Our target was an ABM domain-containing protein from Cryptococcaceae.

Target sequence: MSFVKYVAFIAKEGKRQELLDLILQIRDEVLANEPGTKLFHVVVDPENGEIITWQHYENDQALEDRHNGKTHGLWLEKKGELVGSFVSRKLPFA

Starting binder: MSPEVRAVIARDRELGGQISVLATRLSRVAARMAAGSTDELQREYRRIKAQLDRVREQRAQVAPL

Folding the sequences together gives this model.
């Protein structure tokens, strides 16, 4: 079953650009190498600086492939120093 | 690498292993159901599926991207 993963991030003080750059790097690598990830959008809310991602996975295996890949290792190494808080939702299509 | 980062990576890998085990078990139950579904097999499928969904949610909270 296809679904969306929505994640909204607030970066630690002074870390927003570094966090955004990392997320964009991961996006580019995922879109180039993981066909089960159909879309991966990254936007910044100009009012509060929140970084919002919207990821369309064709099924649960596609998300597991993401989590088992090398970009996920890079994320796990870096996120603790960059992310202040987040909200994460797994959402069905209407 | 900090001890906090090592712990996060270890937790993520532990949950990934649990997902792999549960997905394999679920696939085996599904194969048996295809050969002849029973109420017992349907209950087992639902039980394993529920466990798998819970572990997937736990993994998502460790690594929210």
């Amino acid at each position: 079953m296809s679904f969306v993963k929505y994640v909204a991030f607030i970066a630690k003080e002074g870390k927003r650009q570094e966090l955004l750059d990392l997320i964009l790097q991961i996006r580019d690598e995922v879109l180039a190498n993981e066909p089960g990830t159909k879309l991966f959008h990254v936007v910044v809310d100009p009012e509060n600086g929140e970084i919002i991602t919207w990821q369309h996975y064709e099924n649960d295996q596609a998300l597991e492939d993401r989590h088992n890949g090398k970009t996920h290792g890079l994320w796990l190494e870096k996120k603790g120093e960059l992310v202040g808080s987040f909200v994460s939702r797994k959402l069905p299509f209407a | 690498m900090s001890p906090e980062v090592r712990a996060v990576i270890a937790r993520d890998r532990e949950l990934g292993g649990q997902i792999s085990v549960l997905a394999t078990r679920l696939s085996r139950v599904a194969a048996r159901m295809a050969a002849g579904s029973t109420d017992e097999l349907q209950r087992e499928y639902r039980r394993i599926k529920a466990q798998l969904d819970r572990v997937r949610e736990q993994r998502a909270q460790v690594a929210p991207l």

Nothing here was measured at the bench; every structure and every outcome is a model's prediction.

## Mutant 1: I19L

We began with I19L, in the binder's first helix, where Ile19 rested against the target's Glu64. The replacement was predicted to loosen the binder's hold compared with the starting design, which remained our reference. The mutant could not be placed on the target with confidence. Leucine only moves a branch along the side chain, so shape may have mattered here.

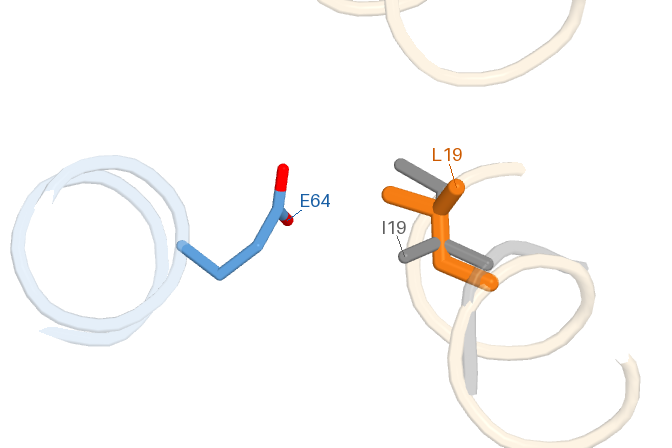
I19L beside the target's Glu64, with the old side chain in gray, the new one in orange and target residues in blue. Only one of the repeated predictions is pictured each time, with dashes for its possible hydrogen bonds; a bond that most other predictions lack is treated as absent in the text.

## Mutant 2: P64G

P64G took us to the binder's C-terminal tail, where Pro64 lay against the target's Phe86. After this replacement, the binder showed a large predicted gain in affinity, and it became the reference. Glycine only grazed the target's Lys5, Val7, Phe9, Phe86 and Ser88, but next door, the binder's Ala63 gained a backbone hydrogen bond to the target's Trp75. Proline's ring restricts the backbone, and removing it probably let the tail settle more comfortably.

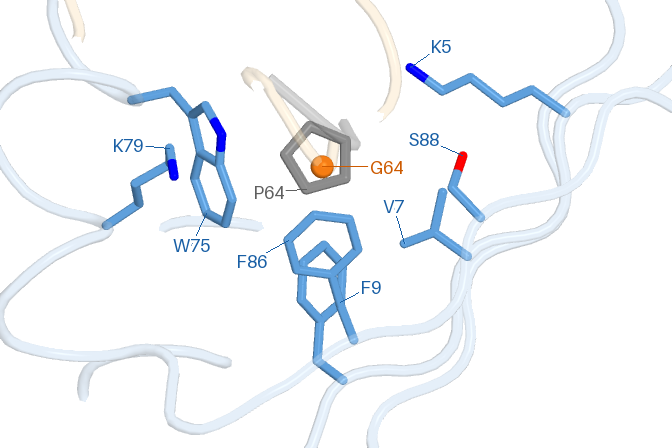
P64G with the target's Lys5, Val7, Phe9, Trp75, Lys79, Phe86 and Ser88.

## Mutant 3: E57H

Next came E57H, in the binder's second helix, where Glu57 had no lasting contact with the target. In the predictions, this mutant performed about like the reference, so we kept glutamate. Histidine found no steady partner either, which likely explains why losing the charge mattered so little.

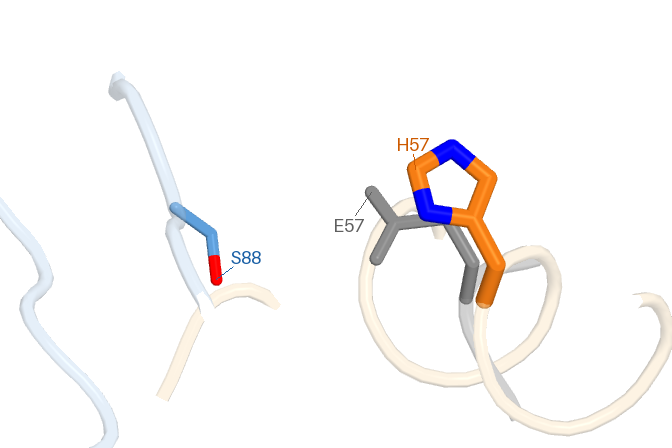
E57H with the target's Ser88.

## Mutant 4: R59K

R59K lay further along that helix. The binder's Arg59 formed a salt bridge with the target's Glu64, leaned on His67, and hydrogen-bonded to Asn68 and the His67 backbone. Lysine left the modelled grip looser than the reference's, and arginine stayed. The new side chain merely brushed the target's His67 and His72. Charge alone was apparently not enough: arginine's flat guanidinium group can serve several partners at once in a way that lysine's amine cannot easily copy.

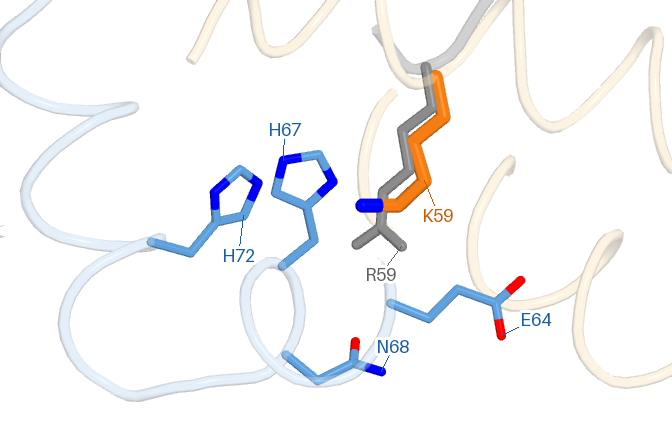
R59K with the target's Glu64, His67, Asn68 and His72.

## Mutant 5: L65F

L65F changed the binder's last residue. Leu65 sat among the target's Phe9, Ile26, Phe40 and Trp75, with backbone hydrogen bonds to Lys5 and Arg66. With phenylalanine, predicted affinity rose above the reference's, and we carried the replacement forward. The ring kept those nonpolar neighbors and also reached the target's Ile23; the bond to Arg66 survived, though the one to Lys5 did not. A larger, aromatic side chain probably filled this greasy pocket more completely.

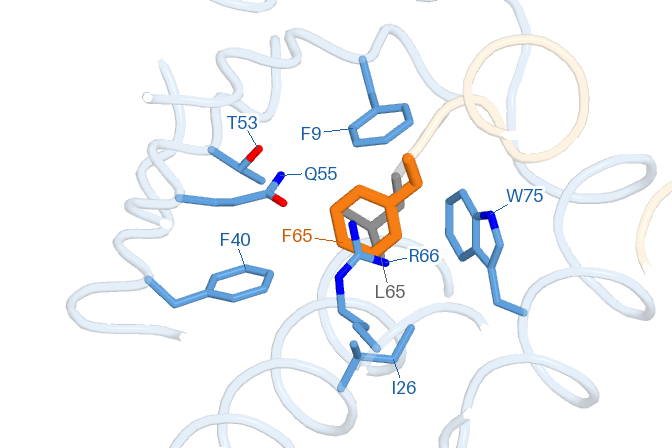
L65F with the target's Phe9, Ile26, Phe40, Thr53, Gln55, Arg66 and Trp75.

## Mutant 6: M1A

At the binder's opposite end, M1A replaced a methionine that touched the target's Glu77. The mutant underperformed the reference in the calculations and was set aside. Alanine made no consistent contact, presumably because it was too short to reach.

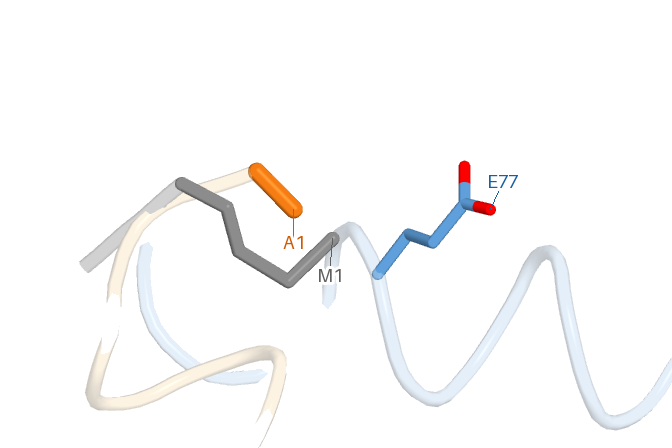
M1A with the target's Glu77.

## Mutant 7: D12L

D12L returned us to the binder's first helix, where Asp12 hydrogen-bonded to the target's His72 and lay against Leu76. The predicted hold became far looser than the reference's, so aspartate stayed. No reliable binding arrangement emerged for this mutant. Leucine might have seemed a natural neighbor for the target's Leu76, but its side chain cannot hydrogen-bond to a histidine, and that may have been the costly loss.

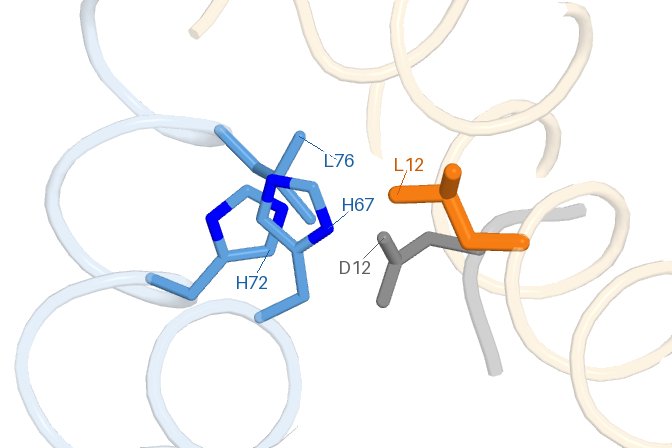
D12L with the target's His67, His72 and Leu76.

## Mutant 8: G64W

With G64W we revisited the binder's tail, where Gly64 only skimmed the target's Val7, Phe9 and Phe86. After the replacement, the binder showed a computed gain in affinity and became our new reference. Tryptophan settled against the target's Lys79, Val83 and Phe86, while the binder's Phe65 picked up contact with the target's Thr53. The broad indole ring likely covered nonpolar surface that glycine had left open, without imposing proline's backbone restriction.

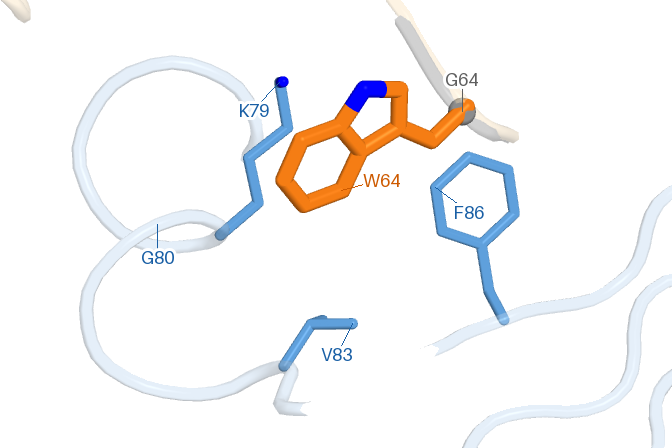
G64W with the target's Lys79, Gly80, Val83 and Phe86.

## Mutant 9: A63R

A63R sat at the end of the binder's second helix. Ala63 touched the target's His67 and made a backbone hydrogen bond to Trp75. This mutant was predicted to perform far below the reference, and we dropped it.

Arginine kept those contacts, hydrogen-bonded to the target's His67 and reached His72, and the binder's Val8 met the target's Leu76. But the new positive charge lay close to the target's Arg66, and the binder's Arg59 lost its bond to the His67 backbone. Repulsion and a disturbed neighbor probably outweighed the added contacts.

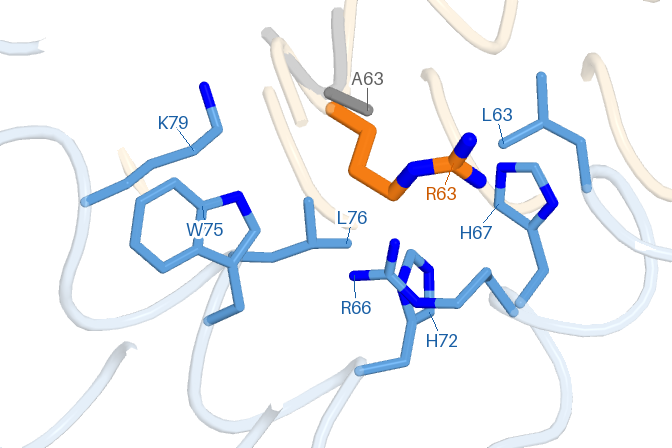
A63R with the target's Leu63, Arg66, His67, His72, Trp75, Leu76 and Lys79.

## Mutant 10: I9L

In the binder's first helix, I9L replaced an isoleucine that rested on the target's Leu76. It left the modelled hold about as it was, and the reference stood. Leucine met the same partner, as now did the binder's Val8, while the binder's Phe65 traded the target's Thr53 for Gln55. Either branched hydrocarbon seemed to suit this nonpolar contact.

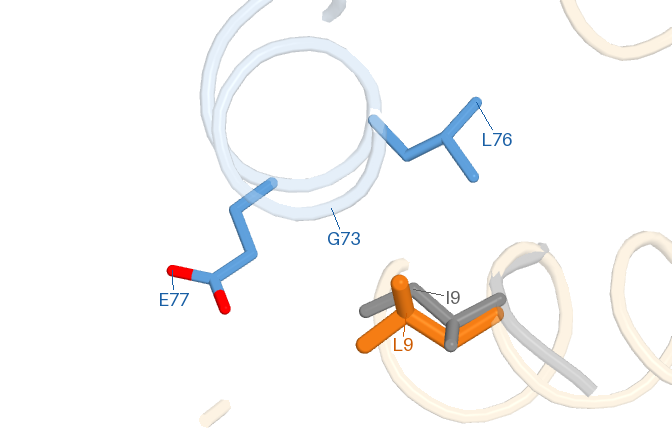
I9L with the target's Gly73, Leu76 and Glu77.

## Mutant 11: R59Q

R59Q brought us back to the binder's Arg59 and its network with the target's Glu64, His67 and Asn68. The result was a large predicted loss of affinity relative to the reference, so arginine again stayed. The model gave no trustworthy placement for the mutant. Glutamine can donate hydrogen bonds, but it is shorter and neutral. Taken with the lysine result, this suggested that the site needed both arginine's charge and its geometry.

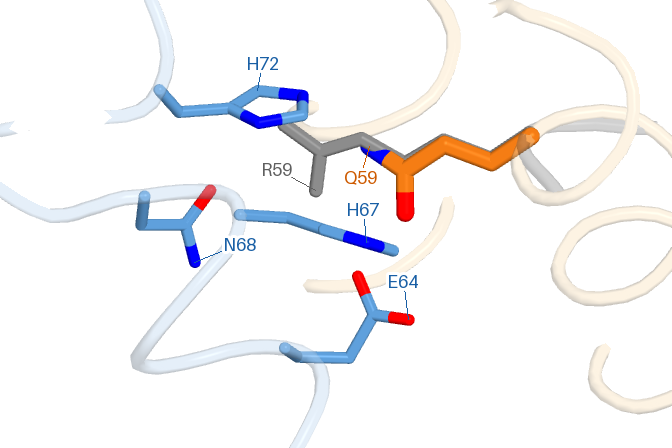
R59Q, with the mutant laid onto the earlier design's pose, beside the target's Glu64, His67, Asn68 and His72.

## Mutant 12: V5A

V5A came near the start of the binder's first helix, where Val5 touched the target's Glu77. The mutant's computed performance roughly matched the reference's, and we retained valine. Alanine still reached the target's Glu77, now joined by the binder's Met1 and Ile9, while the binder's Val8 met the target's Leu76. These neighbors may have made up for the smaller side chain.

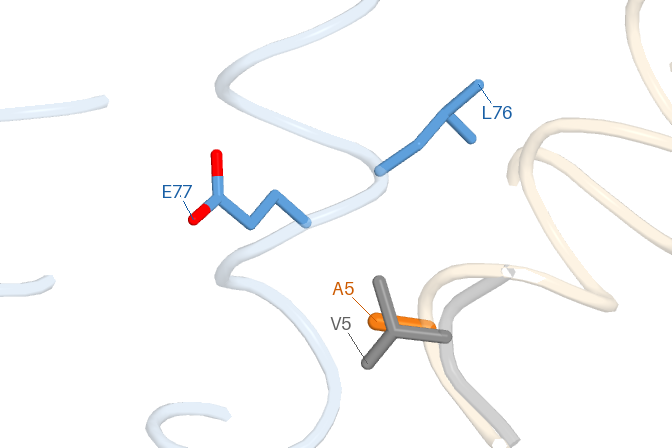
V5A with the target's Leu76 and Glu77.

## Mutant 13: F65D

F65D altered the binder's terminal residue again. By now, Phe65 nestled among the target's Val7, Phe9, Ile23, Ile26, Phe40, Thr53, Arg66 and Trp75, with its backbone bonded to Arg66. Aspartate left the predicted grip much weaker than the reference's, and was discarded. It lost the pocket contacts and only glanced off the target's Lys79, and the binder's Ala63 parted from the target's His67. Burying a carboxylate among nonpolar groups is expensive, which probably kept it out of the pocket.

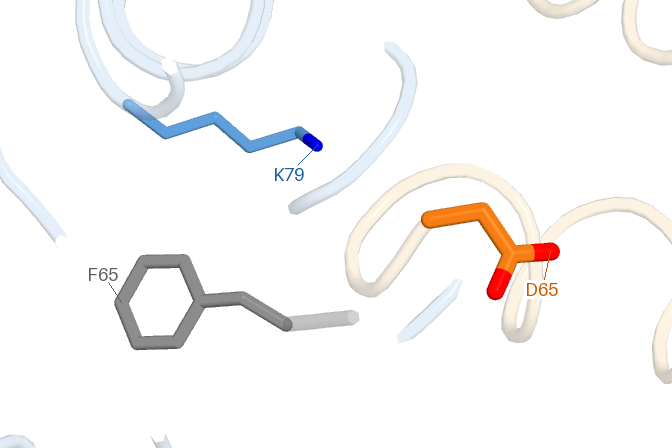
F65D, with the old binder laid onto the new pose, beside the target's Lys79.

## Mutant 14: D12T

D12T put threonine in place of the binder's Asp12, the partner of the target's His72 and Leu76. Modelled affinity fell far below the reference's, and we kept aspartate. Threonine still touched the target's Leu76, and the binder's Val8 joined it there, but the hydrogen bond to His72 was gone. Since leucine had also fared poorly, the carboxylate's pairing with that histidine looked important, and a short hydroxyl side chain was apparently no substitute.

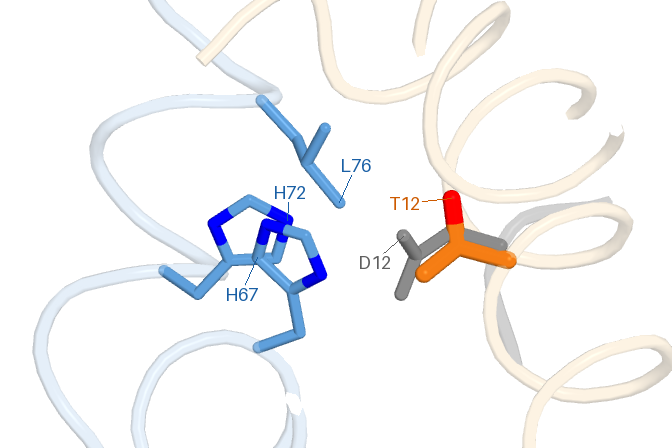
D12T with the target's His67, His72 and Leu76.

## Mutant 15: I19M

I19M returned to the binder's Ile19, which lay against the target's Glu64. The mutant was predicted to underperform the reference, so isoleucine remained. Methionine kept the contact, and the binder's Asp53 even lost its close approach to the target's like-charged Asp60. The contacts therefore did not explain the outcome, although with the leucine result it hinted at a preference for isoleucine's shape.

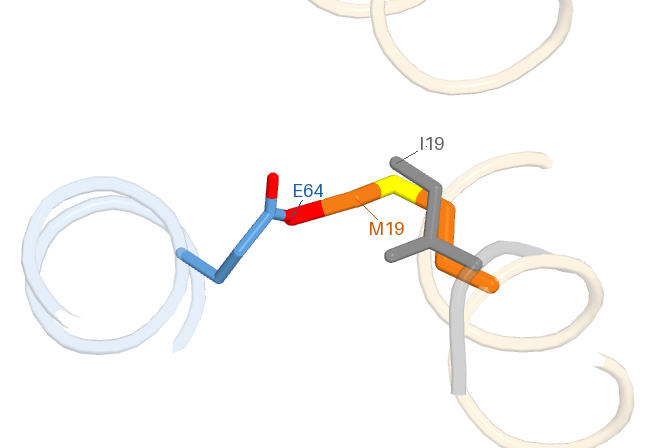
I19M with the target's Glu64.

## Mutant 16: W64P

W64P restored the starting residue in the binder's tail, replacing a tryptophan that lay against the target's Lys79, Val83 and Phe86. It left the computed hold far looser than the reference's, and tryptophan stayed.

Proline touched the target's Val7, Phe9, Trp75 and Phe86 and made a backbone hydrogen bond to Lys5. The binder also gained contacts through Val8, Asp12 and Ala63, and its Asp53 no longer lay near the target's Asp60. Yet the binder's Arg59 lost its hydrogen bonds to the target's Asn68 and His67 backbone. The stiffer tail probably strained that network, on top of losing the indole's coverage.

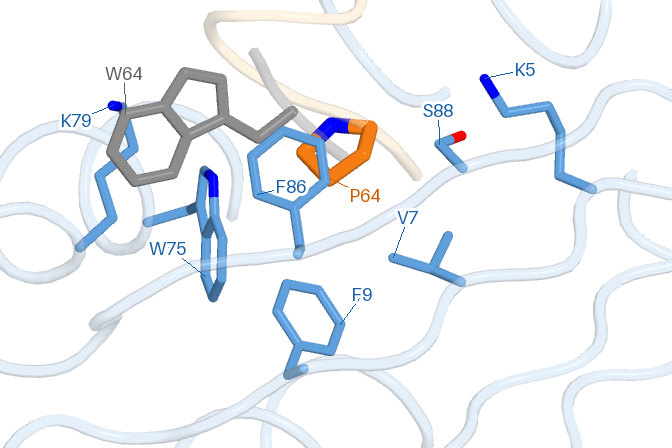
W64P with the target's Lys5, Val7, Phe9, Trp75, Lys79, Phe86 and Ser88.

## What the predictions favored

The best design overall was Mutant 8, carrying P64W+L65F relative to the start, with the tryptophan reached by way of glycine. It ranked far above the starting binder in the predictions, and its interface was modelled with confidence.

Final binder: MSPEVRAVIARDRELGGQISVLATRLSRVAARMAAGSTDELQREYRRIKAQLDRVREQRAQVAWF

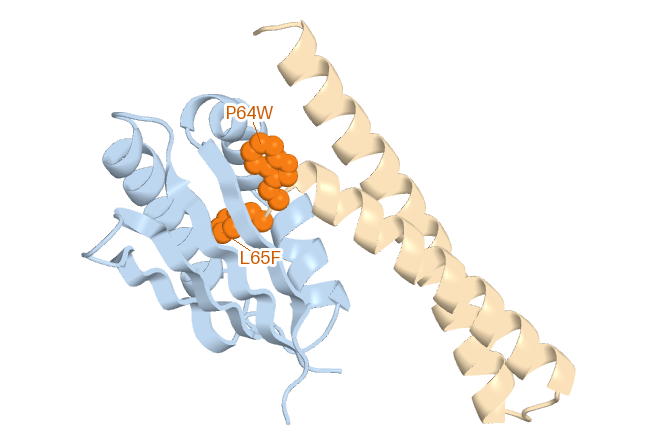
The whole final complex, with the target in pale blue, the binder in pale orange and the side chains that differ from the start as orange spheres.

So what did this target want? The predictions favored an aromatic tail on the binder: phenylalanine at 65, in the pocket around the target's Phe9, Ile23, Ile26, Phe40 and Trp75, and tryptophan at 64, across Lys79, Val83 and Phe86. They also favored precise polar partners, with the binder's Arg59 engaging the target's Glu64, His67 and Asn68, and the binder's Asp12 bonding to the target's His72.

Elsewhere on the binder, isoleucine was preferred at 19, methionine over alanine at 1, and small, neutral alanine over arginine at 63, while positions 5, 9 and 57 tolerated the replacements we saw. The things to avoid, on these predictions, were proline at 64, a negative charge at 65, a positive charge near the target's Arg66, and changes that broke the hydrogen bonds of the binder's Asp12 or Arg59, even when they added contacts elsewhere.